The target was a bacterial transposase IS110-like N-terminal domain-containing protein.

Target sequence: MNYKQNEKINQVKESTLVVGIDIGSTTQHARAFDWRGIELGKVFPFSNSREGFESFKAWMQHLQDKYKKLDAIVGIEPTGHYWFDLGAYLEDEGILLVMVNPYAVKQTGQ

Starting nanobody, numbered sequentially along the chain: QVQLQESGGGLVQPGGSLRLSCAASGTSSDLEAMGWYRQAPGKERELVASIFEDDTINYAESVEGRFTISRDNVKNTLYLQMNSLKPEDTAMYYCRDLLKDSWGQGTQVTVSS

Structure prediction before any mutation:
């Protein structure tokens, strides 16, 4: 899985749904944002399983319809390896995945 | 907390119909994001249908066209209308509040001749 993180981040538009996922060992928590970083909707929990990934896709499509978002970018902090199955699912679905470096984010937030 | 209670399961012949109900109660139940799941013997639990606050609905391919999810916000109840039932629909069916990650106890659906 090779993502060109910097080029993908530059493609966020007003019509882009930005989704951040906090990866856990059993439960993932997704949050959605608009291009300004304003949170849309509520935190969505889903399991690291086919049933969980299906519910996450349904939730994401719902937000895209509600907020008129034409595409989506999913960002994760790559801690451990629990995201591998989710990453494969997103690739098969054609959903763009971007890895966020927690160390780089902390330094830029100064 | 939200509490979910399924009902409406039973034994039905192939081609028959059943309507499942899921009554929601508790201090914060509002049916904003709800799903029906099922688990057949020896298989993983799978999402069958979901419904969101704006009436966005999703169905598993295996039930599309045969099952209909709906809700009644006055009665605080989620429904699953199951038509043209097949033996492979035999499973324990669960109601779930997707946002609060709450599950009901399940109702058994058995389709056999």
């Amino acid at each position: 899985m090779n993502y060109k993180q910097n080029e993908k981040i530059n493609q966020v538009k007003e019509s882009t749904l930005v989704v951040g996922i906090d990866i856990g060992s059993t439960t993932q928590h997704a949050r959605a944002f608009d291009w300004r970083g304003i949170e849309l909707g509520k935190v969505f929990p889903f399991s690291n399983s086919r049933e969980g990934f299906e519910s996450f896709k349904a939730w994401m499509q719902h937000l895209q319809d509600k907020y008129k978002k034409l595409d989506a970018i999913v960002g994760i902090e790559p801690t451990g390896h629990y995201w591998f199955d989710l990453g494969a699912y997103l690739e098969d679905e054609g959903i763009l995945l971007v890895m966020v470096n927690p160390y780089a984010v902390k330094q830029t937030g100064q | 907390q939200v509490q979910l209670q399924e009902s409406g399961g039973g034994l039905v012949q192939p081609g028959g119909s059943l309507r499942l109900s899921c009554a929601a109660s508790g201090t914060s139940s509002d049916l904003e994001a709800m799903g029906w799941y099922r688990q057949a013997p020896g298989k993983e639990r799978e999402l069958v249908a979901s419904i969101f606050e704006d009436d966005t609905i999703n169905y598993a391919e295996s039930v599309e066209g045969r099952f209909t999810i709906s809700r009644d916000n006055v009665k605080n109840t989620l429904y699953l209308q199951m038509n043209s039932l097949k033996p492979e629909d035999t499973a324990m069916y669960y109601c779930r509040d997707l946002l609060k990650d709450s599950w009901g106890q399940g109702t058994q659906v058995t389709v056999s001749s």

All structures and binding effects described here were computed, not measured.

## Design 1: positions 54 and 57

The D54→E/I57→T variant seemed, by prediction, to bind much more strongly than the starting nanobody, and became the reference. In CDR2, D54 had hydrogen-bonded to the target's H62, whereas the longer glutamate formed a salt bridge with target K66. Position 57 made no lasting contact before or after. The framework also gained bonds: Y37 and R45 to target E51, and L47 to target E54. The two mutations' contributions could not be separated.

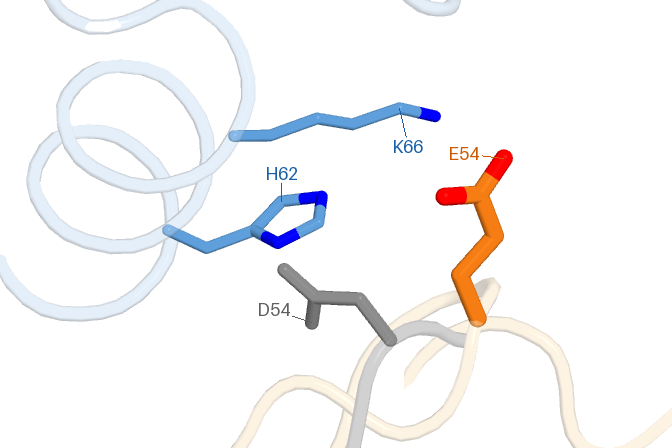
D54→E, with the old side chain in gray, the new one in orange and target H62 and K66 in blue. Here and below, any dashes link polar atoms that lie close in one sampled model; the discussion ignores those that don't recur across predictions.

## Design 2: positions 52 and 58

The predicted effect of F52→E/N58→Q on affinity was strongly detrimental. In CDR2, F52 had rested against the target's A58, W59 and H62, while N58 hydrogen-bonded to the backbone of A58. The variant could not be placed reliably on the target. A charge probably suited this largely nonpolar patch poorly, though Q58 may have contributed.

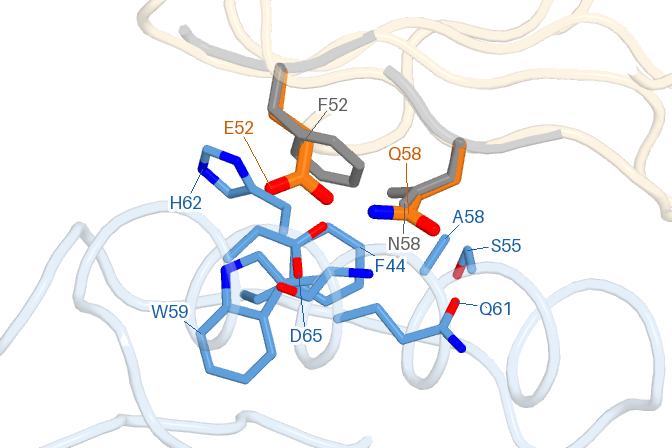
F52→E/N58→Q laid onto the reference's pose, near target S55, A58, W59 and H62.

## Design 3: positions 50 and 52

The S50→W/F52→P variant showed far poorer predicted binding. S50, in CDR2, had only grazed target A58, and the new contacts were unknown because the pose was uncertain. Proline removed the aromatic ring and constrained the backbone, while tryptophan may have crowded the site.

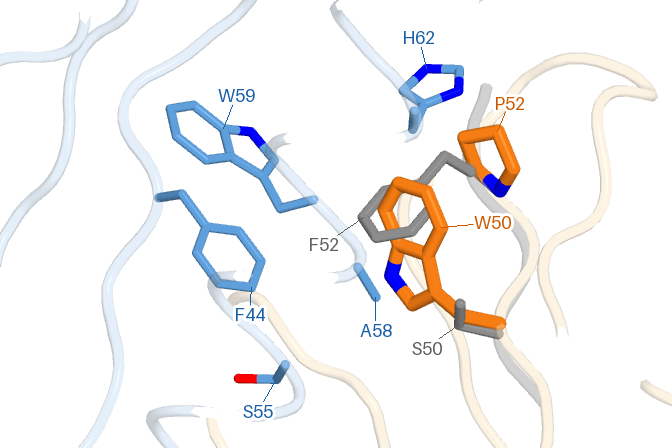
S50→W/F52→P beside target S55, A58, W59 and H62.

## Design 4: positions 54 and 99

The E54→D/L99→Y variant was expected to bind more strongly than the reference, and replaced it. In the reference, CDR3's L99 had touched only target F44. Tyrosine spread across K42, V43, F44 and W59 and hydrogen-bonded to W59, a plausible use of a broad ring with a polar tip.

The restored D54 traded the K66 salt bridge for a hydrogen bond to H62. Binder Y37 shifted from target E51 to S55, and R96 gained a hydrogen bond to the backbone of target P45. Tyrosine was the likelier source of the gain, but was not tested alone.

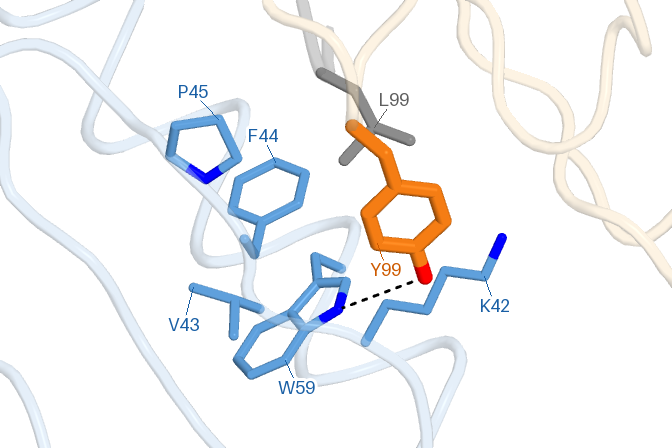
L99→Y with target K42, V43, F44 and W59.

## Design 5: position 52

In simulations of the complex, the F52→L variant bound far less favorably than the reference. No dependable pose emerged. Because this mutation came alone, it suggested that hydrophobicity was not enough: target A58, W59 and H62 apparently called for phenylalanine's larger, flat ring.

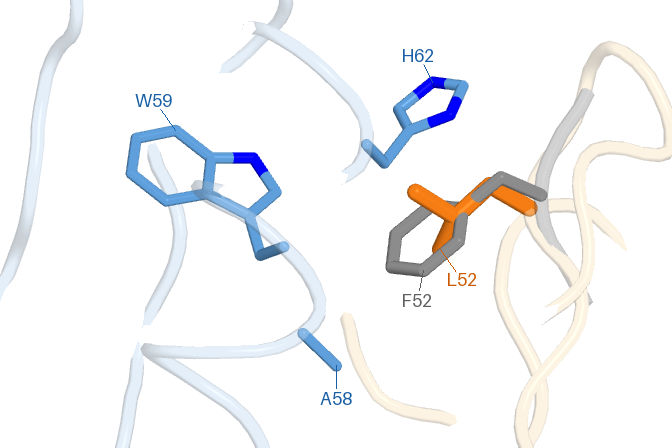
F52→L facing target A58, W59 and H62.

## Design 6: position 101

Carrying D101→W, the nanobody was predicted to bind about as well as the reference, which was retained. In CDR3, aspartate had lain against target P45, and tryptophan reached T27 as well. However, binder R96 lost its hydrogen bond, Y99 lost its packing against target W59, and binder E46 approached the like-charged target E54. These changes may have offset the extra contact.

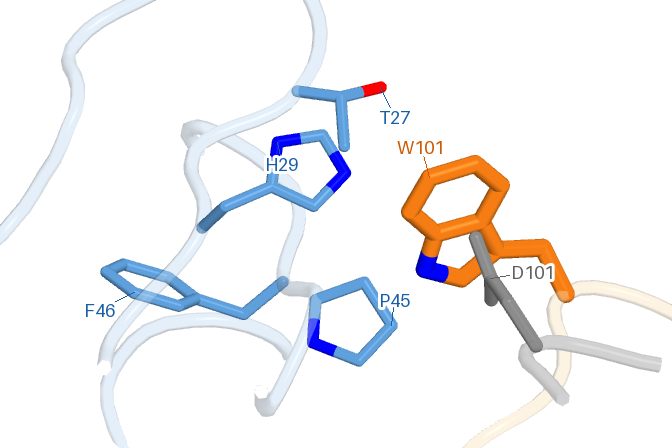
D101→W near target T27 and P45.

## Design 7: positions 54 and 96

The D54→E/R96→P variant appeared in the model to bind much more weakly than the reference. Glutamate gave up the hydrogen bond to target H62 and leaned on K66 without a salt bridge. Proline, in CDR3, lost arginine's bond to the backbone of target P45. Since glutamate had been tolerated in design 1, suspicion fell mainly on proline.

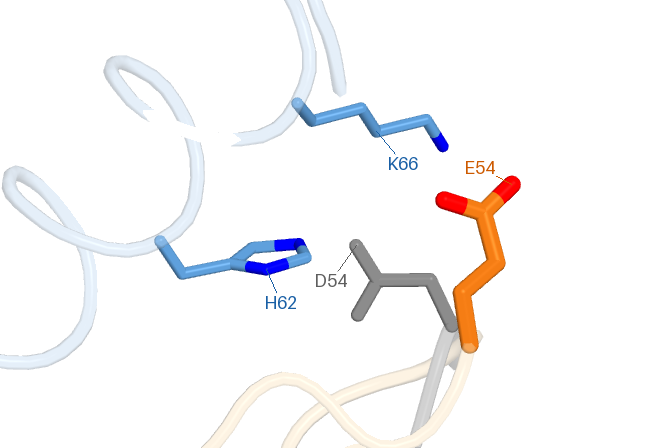
D54→E alongside target H62 and K66.

## Design 8: positions 54 and 96

For D54→Q/R96→Y, the computed effect on affinity was severely detrimental. Glutamine lost the H62 hydrogen bond and merely brushed target K66, while Y96 found no stable partner. Binder D101 also left target P45. Removing a charge from each loop could have mattered, but neither mutation was isolated.

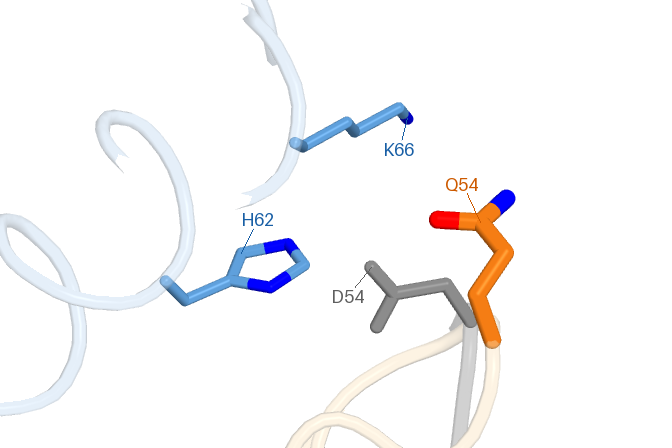
D54→Q next to target H62 and K66.

## Design 9: positions 52 and 98

The F52→V/L98→I variant displayed much poorer modelled binding. L98, in CDR3, had sat against target F44, but the variant had no trustworthy pose to compare. Valine was probably too small to replace the ring at 52, and that loss obscured any effect of isoleucine.

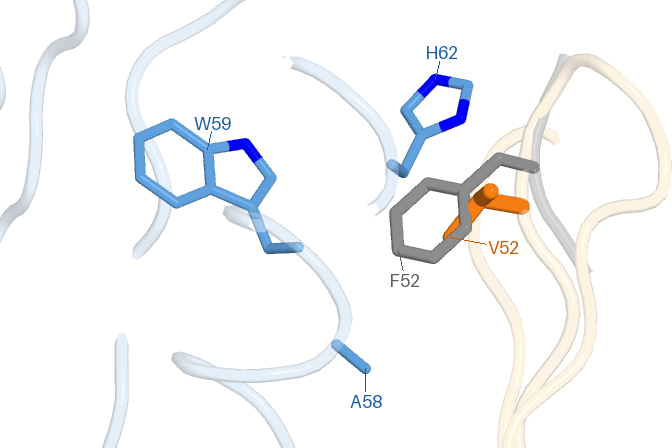
F52→V opposite target A58, W59 and H62.

## Design 10: positions 96 and 99

The R96→F/Y99→L variant was projected to bind far more weakly than the reference. Phenylalanine could not donate arginine's hydrogen bond to target P45 and made no persistent contact. Leucine kept only F44 of tyrosine's four target partners. Both CDR3 losses plausibly counted.

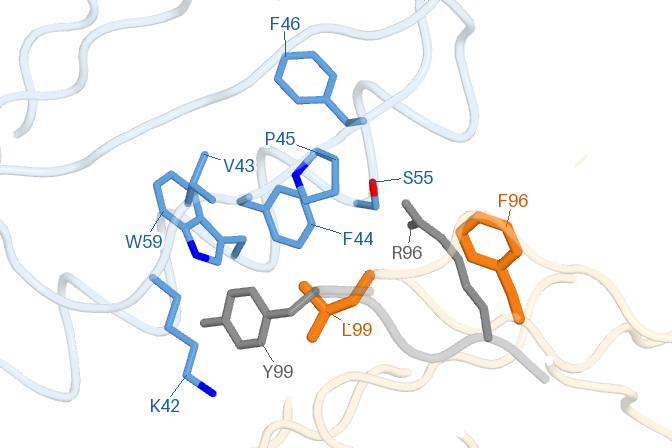
R96→F/Y99→L with target K42, V43, F44, P45 and W59.

## Design 11: position 52

In the simulated complex, the F52→Q variant bound much less favorably than the reference. Glutamine still touched target H62 but lost A58 and W59, and the salt bridge between binder R45 and target E51 disappeared. This single mutation reinforced the inference that the patch needed a broad nonpolar face.

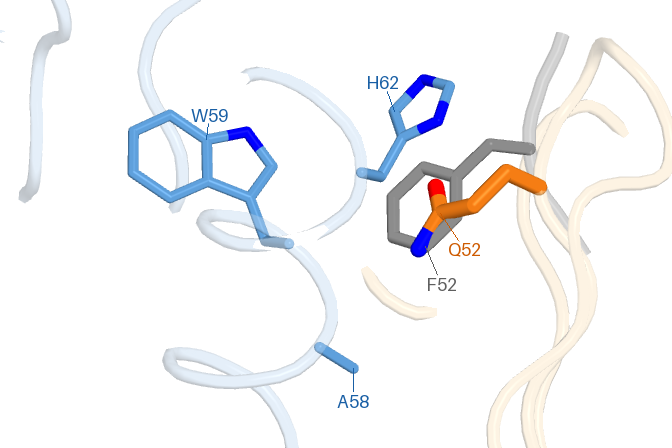
F52→Q near target A58, W59 and H62.

## Design 12: positions 52 and 101

With F52→T/D101→S, the nanobody was, by prediction, a far weaker binder than the reference. Both side chains shrank, one at the target's W59 patch and the other at P45, and the binding mode became uncertain. Given the single mutations at 52, losing the ring could have sufficed.

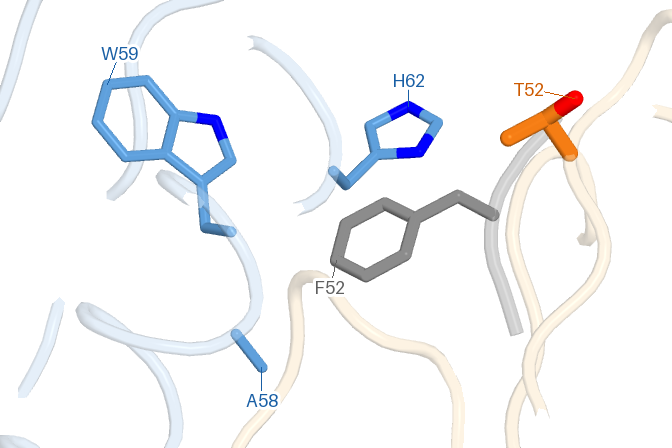
F52→T beside target A58, W59 and H62.

## Design 13: positions 53 and 96

Modelling suggested that the E53→I/R96→V variant bound much less strongly than the reference. CDR2's E53 had hydrogen-bonded to target H62 and formed a salt bridge with K66, while R96 held the backbone of P45. Neither nonpolar replacement could make such bonds or kept a regular contact, so either might have been responsible.

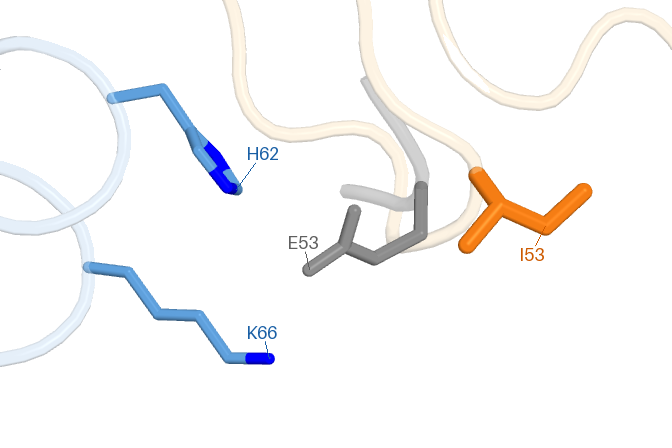
E53→I with target H62 and K66.

## Design 14: positions 52 and 56

The expected effect of F52→T/T56→Y on affinity was highly detrimental. T56, in CDR2, had hydrogen-bonded to target H62, next to F52's contacts. The variant's placement was unresolved, so a new ring at 56 evidently did not compensate for the one removed at 52.

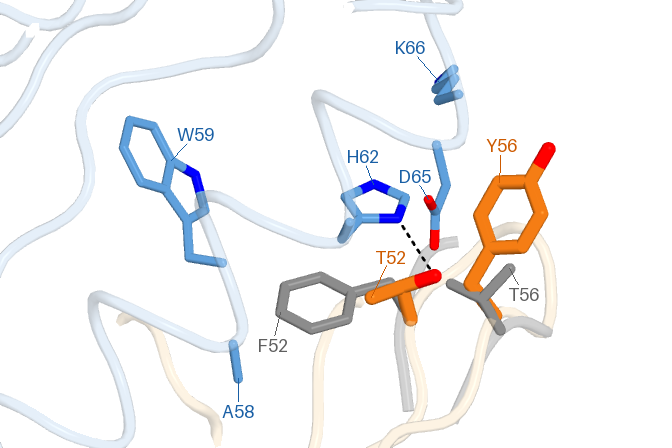
F52→T/T56→Y near target A58, W59, H62 and K66.

## Design 15: position 50

The S50→L variant showed better predicted binding and became the reference. Serine had skimmed target A58; leucine lightly touched both S55 and A58, and binder Y37 regained its packing against target E51. Leucine may have filled space beside the helix. Yet D54 and Y99 lost their hydrogen bonds to the target, so the contacts did not fully explain the gain.

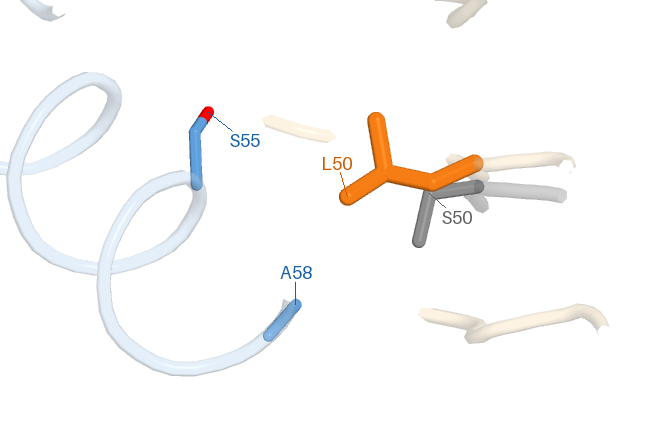
S50→L beside target S55 and A58.

## Design 16: positions 53 and 101

The E53→I/D101→E variant was forecast to bind much more weakly than the reference. Isoleucine forfeited the salt bridge to target K66. Glutamate only glanced off target P45, F46 and S47, where aspartate had rested on P45, and binder R96 lost its hydrogen bond. As in design 13, the lost acid at 53 was a likely but unproven cause.

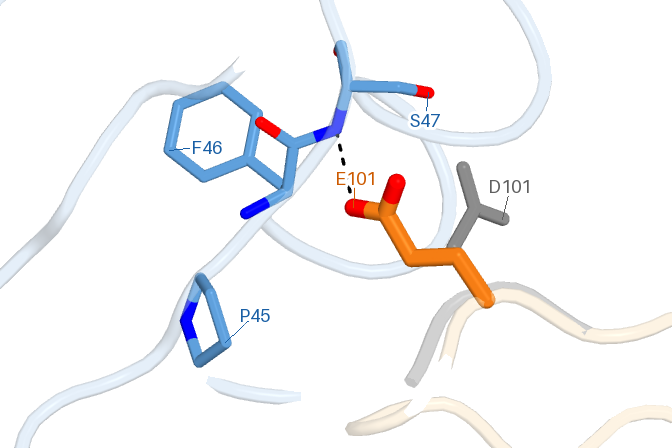
D101→E near target P45, F46 and S47, with the old binder laid onto the new pose.

## What the predictions favored

Design 15 was the best overall, with a confidently modelled interface and far stronger predicted binding than the start. It carried S50→L/I57→T/L99→Y, with position 54 back at aspartate.

Final sequence: QVQLQESGGGLVQPGGSLRLSCAASGTSSDLEAMGWYRQAPGKERELVALIFEDDTTNYAESVEGRFTISRDNVKNTLYLQMNSLKPEDTAMYYCRDLYKDSWGQGTQVTVSS

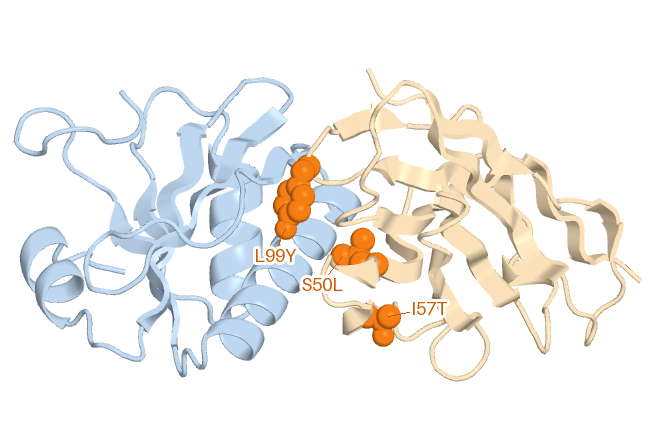
The final complex, with the target in pale blue, the binder in pale orange and side chains that differ from the start as orange spheres.

Above all, the predictions favored phenylalanine at binder position 52, against target A58, W59 and H62. Around it, they favored leucine at 50, an acid at 53 for K66, and T56 and N58 along the same helix. In CDR3, the preferred design used R96 to bond to the target's P45 backbone, L98 to cover F44, and tyrosine at 99 to span K42 and F44. Binder E32 paired with target K42, while framework Y37, R45 and L47 met target E51, E54 and S55.

Position 101 accepted tryptophan without benefit, and both acids appeared at 54 in improved designs. The changes to avoid were smaller, aliphatic or polar replacements for F52 and, less certainly because they were never tested alone, the loss of E53 or R96.